The target was galectin from Conger conger.

Target sequence: MTVEFKNMSFKSGMELKVTGSPNKNASRFVIEVRESDENIALHFTPTFCGVIIMNSMKDGVWGEEVRSSHFPYQCLQEFVVTITFTDTAFYINLHDGHMLEFPNRLQKMRYDFIKIFDDVKVNGMDMK

Starting antibody Fv, numbered sequentially along each chain: VH: QVQLVQSGGEVKKPGASVKVSCKASGYTFTKRILSWVRQAPGQGLEWMGWIFALLGFTNYEQKFQGRVTMTTDTSTGTAYMELRSLTSDDTAVYYCARSKESKDTVSILHEFDVWGQGTTVTVSS VL: DIQLTQSPDSLAVSLGERATINCKSSQSLLDFVKGKNKLAWYQQKPGQPPKLLIYWASTRASGVPDRFSGSGSGTDFTLTISSLQAEDVAVYYCQQYYSGPYTFGGGTKVDIK

The predicted pose of the binder on its target:
């Protein structure tokens, strides 16, 4: 499934809360915070081999991949993830007592596009 | 010099609340997780929860969910832990502890490299 | 939640002899991305807060004497004091920081025999 949210005005210090359920036999799902198709500030990818992979894209070029061995996702089980950022970093609260940090490599204070796709059902999204 | 200095000991009656302070110095307060850990007399260490001051994120151990509130005052570099509806089982020494910083950008959960001196809370009728 | 079981509960060791403390985890603490185990050891002397001794299962914290060493991997971990000194009388705790909630072992009291 692919869900795109445009004109979101996601500003530094705001919280983006995503509620979803991975599909049956999910391979991966992706949450992106974007400036454009070629400029992706956060590419957050739980992969069902048991690793979370994070990256960014600047002018169509992927940056250095960052991986986490912490993997709290199960197929068909609802999850919550809350994303916020500063000028220097994204903070991803996994709501199981674990939180990840990923650099804000584009260094923008506002991102207008959210994309959620692959093996996930989006149950809700809230921004405050 | 990195320090965590806690408020003084308190005696409380059952049903009351206590608010313990932890003043941090010598590091960037907002970029570190601060945990609260308690120790009943003659017992082991029990983690209560953490706060990340930069974003106001908290995570509480389930046993304390609904009874504990952790807050910060970033202008003074001070963390607070409030425990409500006290019983005699809450008699303990309460510590604040700082998570060690890692240069990795993956996880902010780390071991505790600096501890406060502890605050004794006694709950008796 | 990850449970940590320490053994023994208490230990009496002659001055200058080796003390060995075990910590067993209910699941692996190996961060396979970093190739390191997220386990720490703390020392707590009477009337004092805990003090960090070892992290990543085997790395000594700054200022910790060489007689303290950590070993093990996955689920089984050991703290060794190679030559016990009088100032080492304390309770020792293992702690996992692999996932939340953080958990501690029950502690091992070390005394001089």
């Amino acid at each position: 499934m692919t869900v795109e949210f445009k004109n979101m005005s996601f500003k530094s210090g705001m919280e983006l809360k995503v509620t979803g359920s991975p599909n049956k036999n999910a391979s991966r799902f992706v949450i992106e915070v974007r400036e454009s198709d070629e400029n992706i500030a956060l590419h957050f990818t739980p992969t069902f081999c048991g690793v979370i992979i994070m990256n960014s894209m600047k002018d169509g070029v992927w940056g250095e991949e960052v991986r986490s061995s912490h993997f709290p996702y199960q197929c068909l089980q609802e999850f919550v993830v809350t994303i916020t950022f500063t000028d220097t970093a994204f903070y991803i609260n996994l709501h199981d007592g674990h939180m990840l940090e990923f650099p804000n490599r584009l260094q923008k204070m506002r991102y207008d596009f959210i994309k959620i796709f692959d093996d996930v059902k989006v149950n809700g999204m809230d921004m405050k | 010099q990195v320090q965590l200095v806690q408020s003084g000991g308190e005696v409380k009656k059952p049903g009351a609340s206590v608010k313990v302070s932890c003043k941090a110095s010598g590091y960037t307060f907002t970029k570190r997780i601060l945990s609260w850990v308690r120790q009943a007399p003659g017992q082991g260490l029990e983690w209560m929860g953490w706060i990340f001051a930069l974003l106001g994120f908290t995570n509480y151990e389930q046993k304390f969910q609904g009874r504990v509130t952790m807050t910060t005052d970033t202008s003074t570099g001070t963390a607070y832990m409030e425990l409500r509806s006290l019983t005699s089982d809450d008699t303990a020494v309460y510590y604040c502890a700082r998570s060690k910083e890692s240069k990795d950008t993956v996880s902010i959960l780390h071991e505790f490299d600096v501890w406060g001196q502890g605050t004794t809370v006694t709950v008796s009728s | 939640d990850i449970q940590l079981t320490q053994s023994p509960d208490s230990l009496a060791v002659s001055l200058g002899e080796r003390a060995t403390i075990n910590c067993k985890s209910s699941q692996s603490l190996l961060d396979f991305v970093k190739g390191k185990n997220k386990l720490a050891w703390y020392q707590q002397k009477p009337g004092q807060p805990p003090k960090l001794l070892i992290y990543w299962a085997s790395t000594r914290a700054s200022g910790v004497p060489d007689r303290f060493s950590g070993s093990g991997s996955g689920t089984d971990f050991t703290l060794t004091i190679s030559s016990l000194q009088a100032e080492d009388v304390a309770v020792y705790y293992c702690q996992q920081y692999y996932s939340g909630p953080y958990t501690f072992g029950g502690g091992t009291k070390v005394d001089i025999k």

All structures and outcomes here were computed, so statements about binding are predictions, not measurements.

The first trial combined heavy-chain I108H with light-chain V33E, Y98N and G100Y, and was disfavored by the calculation. His108 added a hydrogen bond to the target's Glu101, and Tyr100 settled against its Gly97 and His98. However, Glu33 reached only Ser69, where Val33 had also covered Arg67 and Ser68. Heavy-chain Trp50 and Ser107 and light-chain Asp31 lost their hydrogen bonds to the target. No single swap could be blamed.

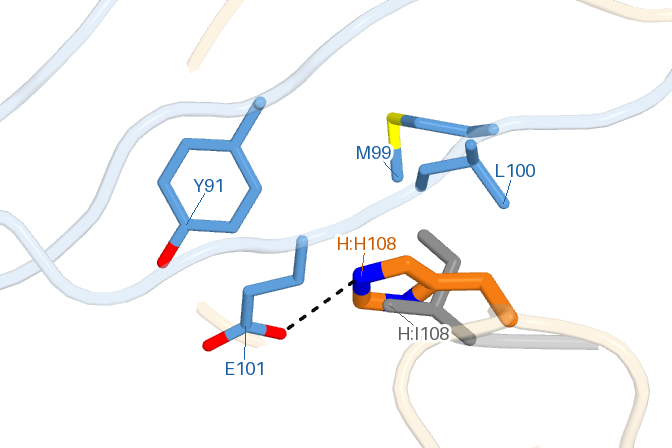
Heavy-chain I108H beside the target's Tyr91, Met99, Leu100 and Glu101, with the old side chain gray, the new one orange and target residues blue. In every panel, a dashed line is a polar contact in that particular model; some don't hold up in repeat predictions, and the text doesn't count them.

Light-chain Y98L, tried alone, left the calculation indifferent. Tyr98 had only grazed the target's Ser69, His70 and His98, and leucine still brushed the histidines, suggesting that the ring contributed little.

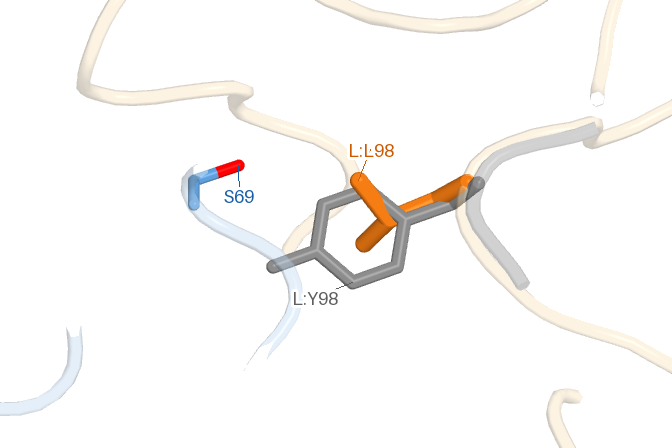
Light-chain Y98L near the target's Ser69.

The calculation disfavored light-chain F32G. In CDR-L1, Phe32 had rested on the target's Val51 and Ser69, whereas glycine scarcely reached Ser69. Losing that nonpolar cover probably outweighed the packing gained by heavy-chain Ser107 and Leu109.

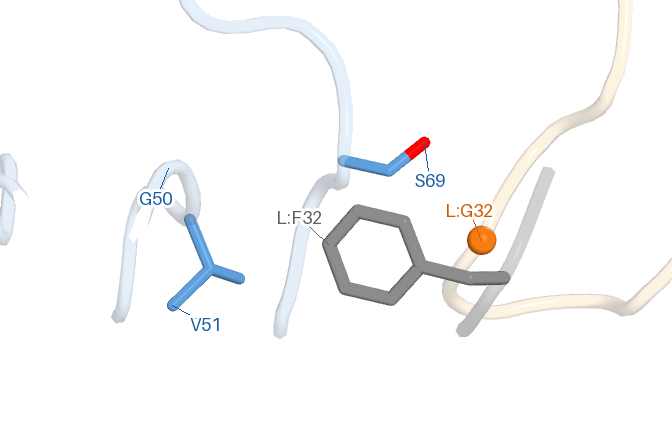
Light-chain F32G with the target's Gly50, Val51 and Ser69.

Light-chain S99Q made no appreciable difference. Serine and glutamine both skimmed the target's His70 and His98, so the longer side chain found no firm partner.

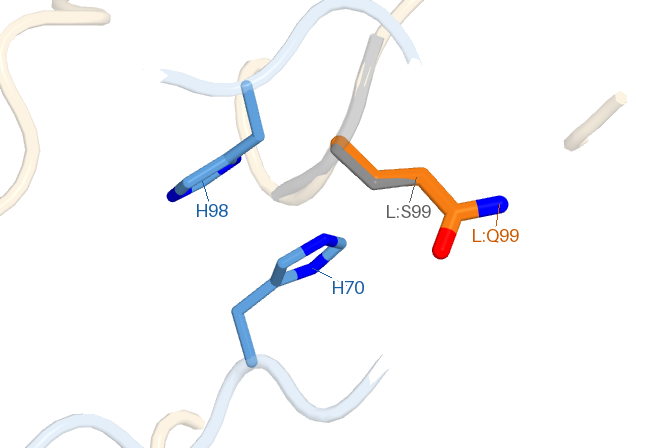
Light-chain S99Q near the target's His70 and His98.

Heavy-chain T105I, in CDR-H3, was disfavored. Threonine had lightly touched the target's Glu101 and Phe102, while isoleucine leaned on Pro103. Although light-chain Tyr102 gained a hydrogen bond, heavy-chain Ser107 and Leu109 both lost hold of the target's His98. The new contact may have pulled the loop out of position.

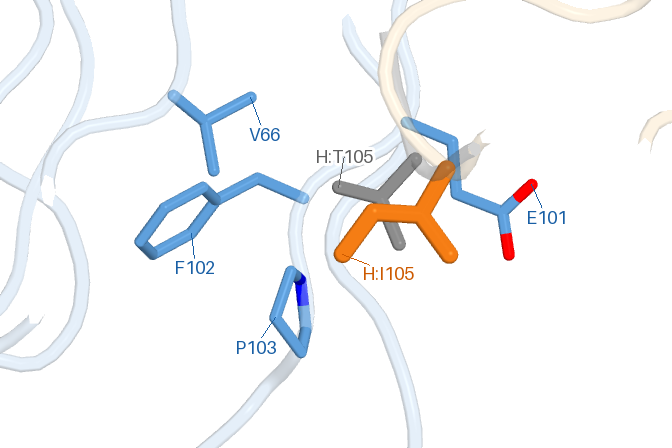
Heavy-chain T105I with the target's Val66, Glu101, Phe102 and Pro103.

Heavy-chain S107D was favored by the calculation and entered the parent sequence, the running best on which later trials were built. Serine had hydrogen-bonded to the target's His98. Aspartate kept that bond, packed against the same residue and also bonded to Ser68. A carboxylate can accept hydrogen bonds from several directions, which plausibly suited this polar spot despite some packing lost by neighboring residues.

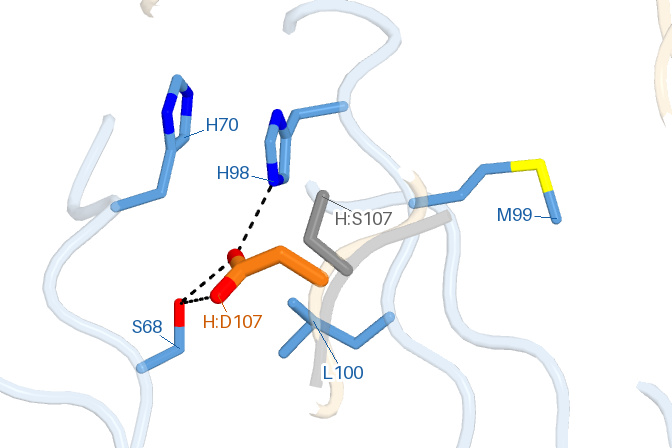
Heavy-chain S107D among the target's Ser68, His70, His98, Met99 and Leu100.

With heavy-chain I33L, the calculation showed no real preference. Isoleucine at this CDR-H1 position had no stable target contact, and leucine only brushed the target's Met99. The swap was not kept.

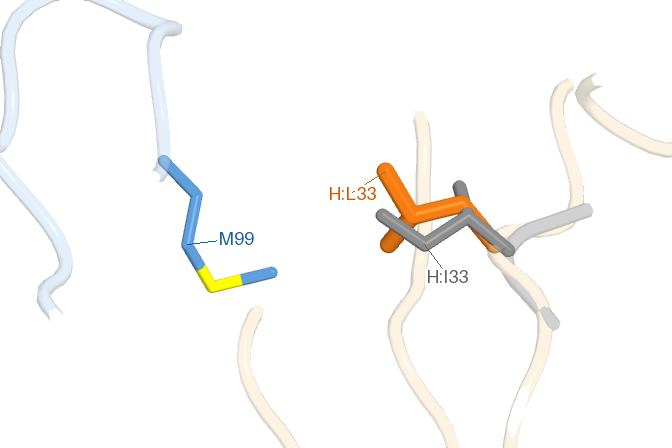
Heavy-chain I33L near the target's Met99.

Light-chain Y102L was disfavored. Tyrosine had made only slight contact with the target's His98, and leucine made no lasting contact. Heavy-chain Ile108 also slipped off the target's Glu101, and light-chain Val33 off Ser68. The ring may have supported the surrounding loops, since its own contact hardly explained the result.

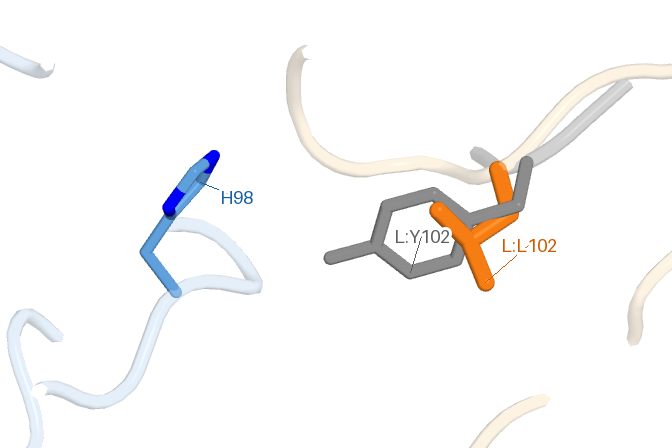
Light-chain Y102L near the target's His98.

A trial joining heavy-chain V106N and D107T with light-chain V33H and Y98D was strongly disfavored. No reliable bound arrangement emerged, so the new contacts could not be read. The swaps replaced both the aspartate and the valines that had lain along the target's Met54, Val66 and Arg67 to Ser69, but their separate effects remained unknown.

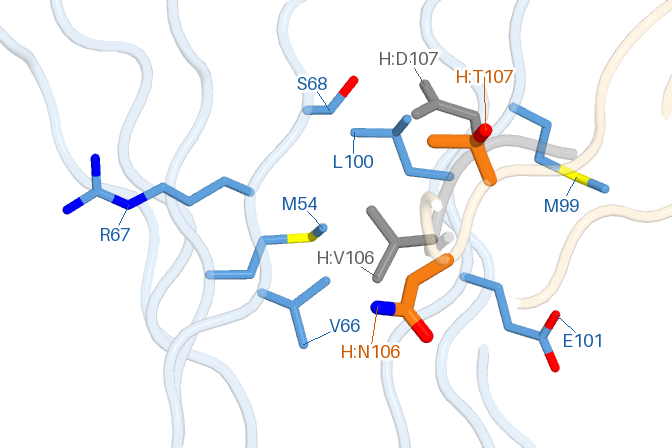
Heavy-chain V106N and D107T with the target's Met54, Val66 to Ser68 and Met99 to Glu101.

The calculation also disfavored heavy-chain V106W. Valine had packed against the target's Met54, Val66 and Glu101, with a backbone hydrogen bond to Glu101. Tryptophan kept the bond but lost Met54, while heavy-chain Ile108 left the target's Tyr91 and light-chain Val33 left Ser68. The indole was probably too bulky to sit closely here.

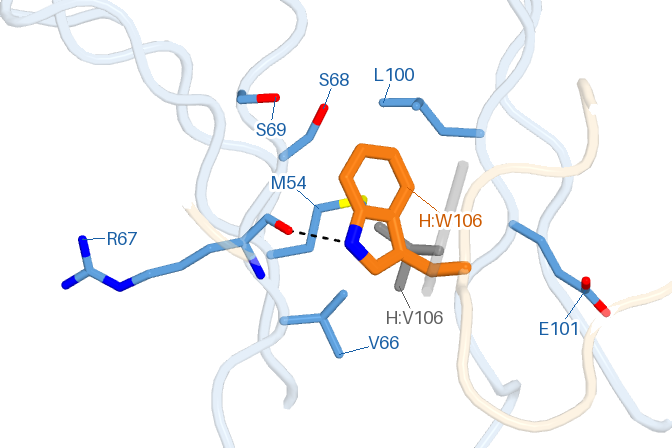
Heavy-chain V106W with the target's Met54, Val66 to Ser69, Leu100 and Glu101.

Heavy-chain V106P was favored and joined the parent sequence. Proline retained the target's Met54 and Val66 and, in place of valine's packing on Glu101, reached Arg67 and Ser68. The backbone bond to Glu101 survived, presumably through proline's carbonyl, since its nitrogen cannot donate one. The compact ring seemed to fit these strands and may have stiffened CDR-H3.

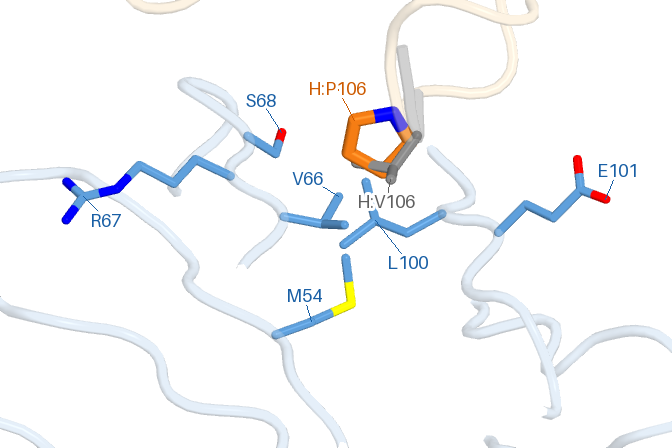
Heavy-chain V106P with the target's Met54, Val66 to Ser68, Leu100 and Glu101.

The calculation favored heavy-chain I108F, which was carried forward too. Isoleucine had lain along the target's Met99, Leu100 and Glu101, bonding backbone to backbone with Met99. Phenylalanine preserved all of this and extended to Tyr91, while heavy-chain Asp107 gained packing on Leu100. The broader ring likely covered this hydrophobic surface more fully.

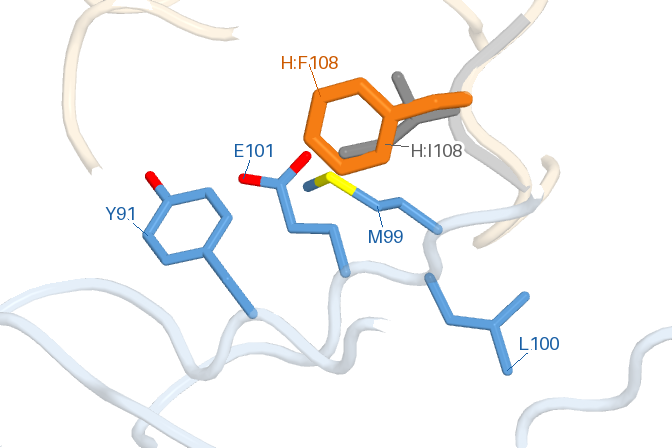
Heavy-chain I108F against the target's Tyr91, Met99, Leu100 and Glu101.

Heavy-chain W50L and D107G, together with light-chain Y98N and Y102M, were heavily disfavored, and the complex could not be modelled with confidence. In the parent sequence, Trp50 and Tyr102 had hydrogen-bonded to the backbone of the target's Gly97, and Asp107 to Ser68 and His98. Their replacements lacked the polar groups for those bonds, a plausible collective cause.

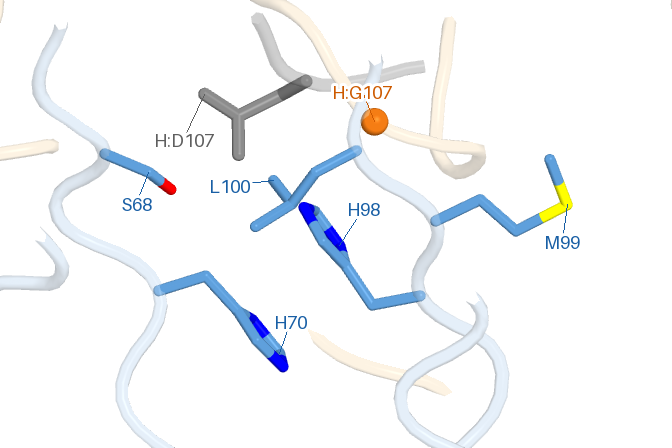
Heavy-chain D107G, laid onto the earlier design's pose, with the target's Ser68, His70, His98, Met99 and Leu100.

Heavy-chain I33L, retried on the updated parent sequence, was again neither favored nor disfavored. This time neither side chain held any contact with the target.

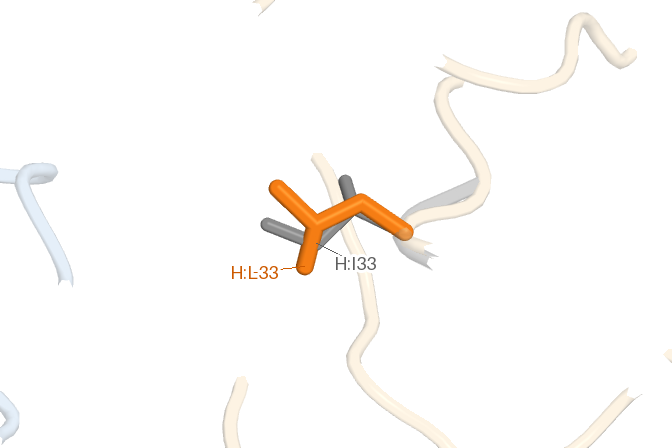
Heavy-chain I33L, with no target residue close enough to draw.

A trial combining heavy-chain I33L, F57W, K100M and E101R was favored by the calculation, and all its swaps were kept. In CDR-H2, Phe57 had covered the target's Glu15, Thr82, Thr84, Asn93 and Met99. Tryptophan added Tyr91 and Ile92 and hydrogen-bonded to Glu15, as its indole NH allows. Heavy-chain Glu101 had no stable contact, but arginine there formed a salt bridge with the target's own Glu101. Leu33 just brushed the target's Met99, and Met100, like the lysine before it, stayed clear. Trp57 and Arg101 were the likeliest contributors, though neither was tested alone.

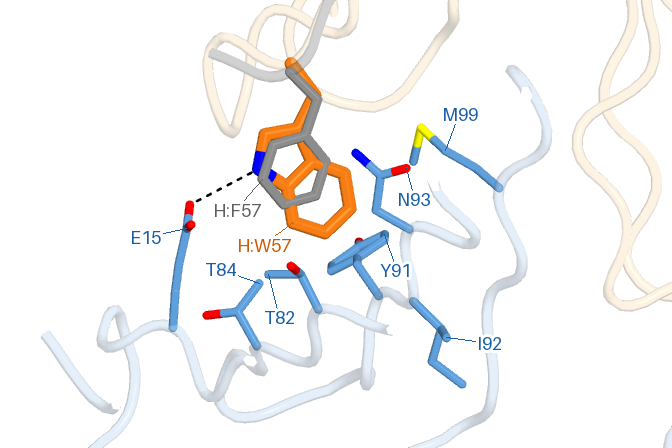
Heavy-chain F57W with the target's Glu15, Thr82, Thr84, Tyr91, Ile92, Asn93 and Met99.

That design was the best overall, strongly favored over the start and with a confidently predicted interface. It carried heavy-chain I33L, F57W, K100M, E101R, V106P, S107D and I108F, with the light chain unchanged.

Final sequence: VH: QVQLVQSGGEVKKPGASVKVSCKASGYTFTKRLLSWVRQAPGQGLEWMGWIFALLGWTNYEQKFQGRVTMTTDTSTGTAYMELRSLTSDDTAVYYCARSMRSKDTPDFLHEFDVWGQGTTVTVSS VL: DIQLTQSPDSLAVSLGERATINCKSSQSLLDFVKGKNKLAWYQQKPGQPPKLLIYWASTRASGVPDRFSGSGSGTDFTLTISSLQAEDVAVYYCQQYYSGPYTFGGGTKVDIK

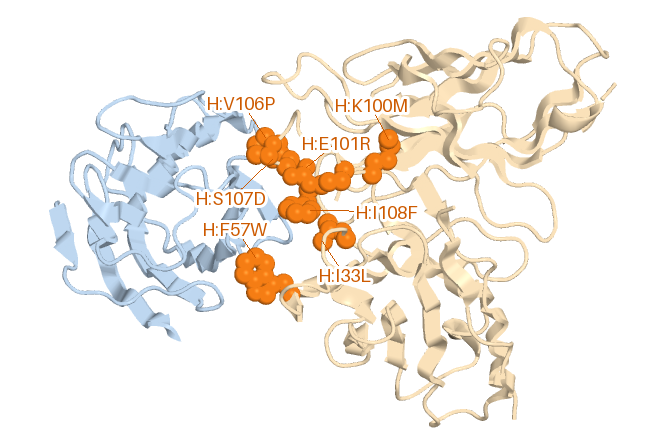
The final complex, with the target pale blue, the binder pale orange and side chains that differ from the start as orange spheres.

For this target, the predictions favored a CDR-H3 that bonded through its backbone to the target's Met99 and Glu101. That loop did best with compact proline at heavy-chain 106, aspartate at 107 bridging the target's Ser68 and His98, and phenylalanine at 108 over Tyr91 and Met99. Heavy-chain Phe52, Leu54 and Leu55 also covered Tyr91, and Trp50 held Gly97, though none was varied alone. Heavy-chain Trp57 and Arg101, facing the target's Glu15 and Glu101, were favored only as part of a group.

On the light chain, the predictions favored keeping Phe32 over the target's Val51 and retaining Tyr102, while positions 98 and 99 tolerated the single swaps tried. They argued against a bulky ring at heavy-chain 106, isoleucine at heavy-chain 105, and stripping polar partners from around the target's Gly97 and His98.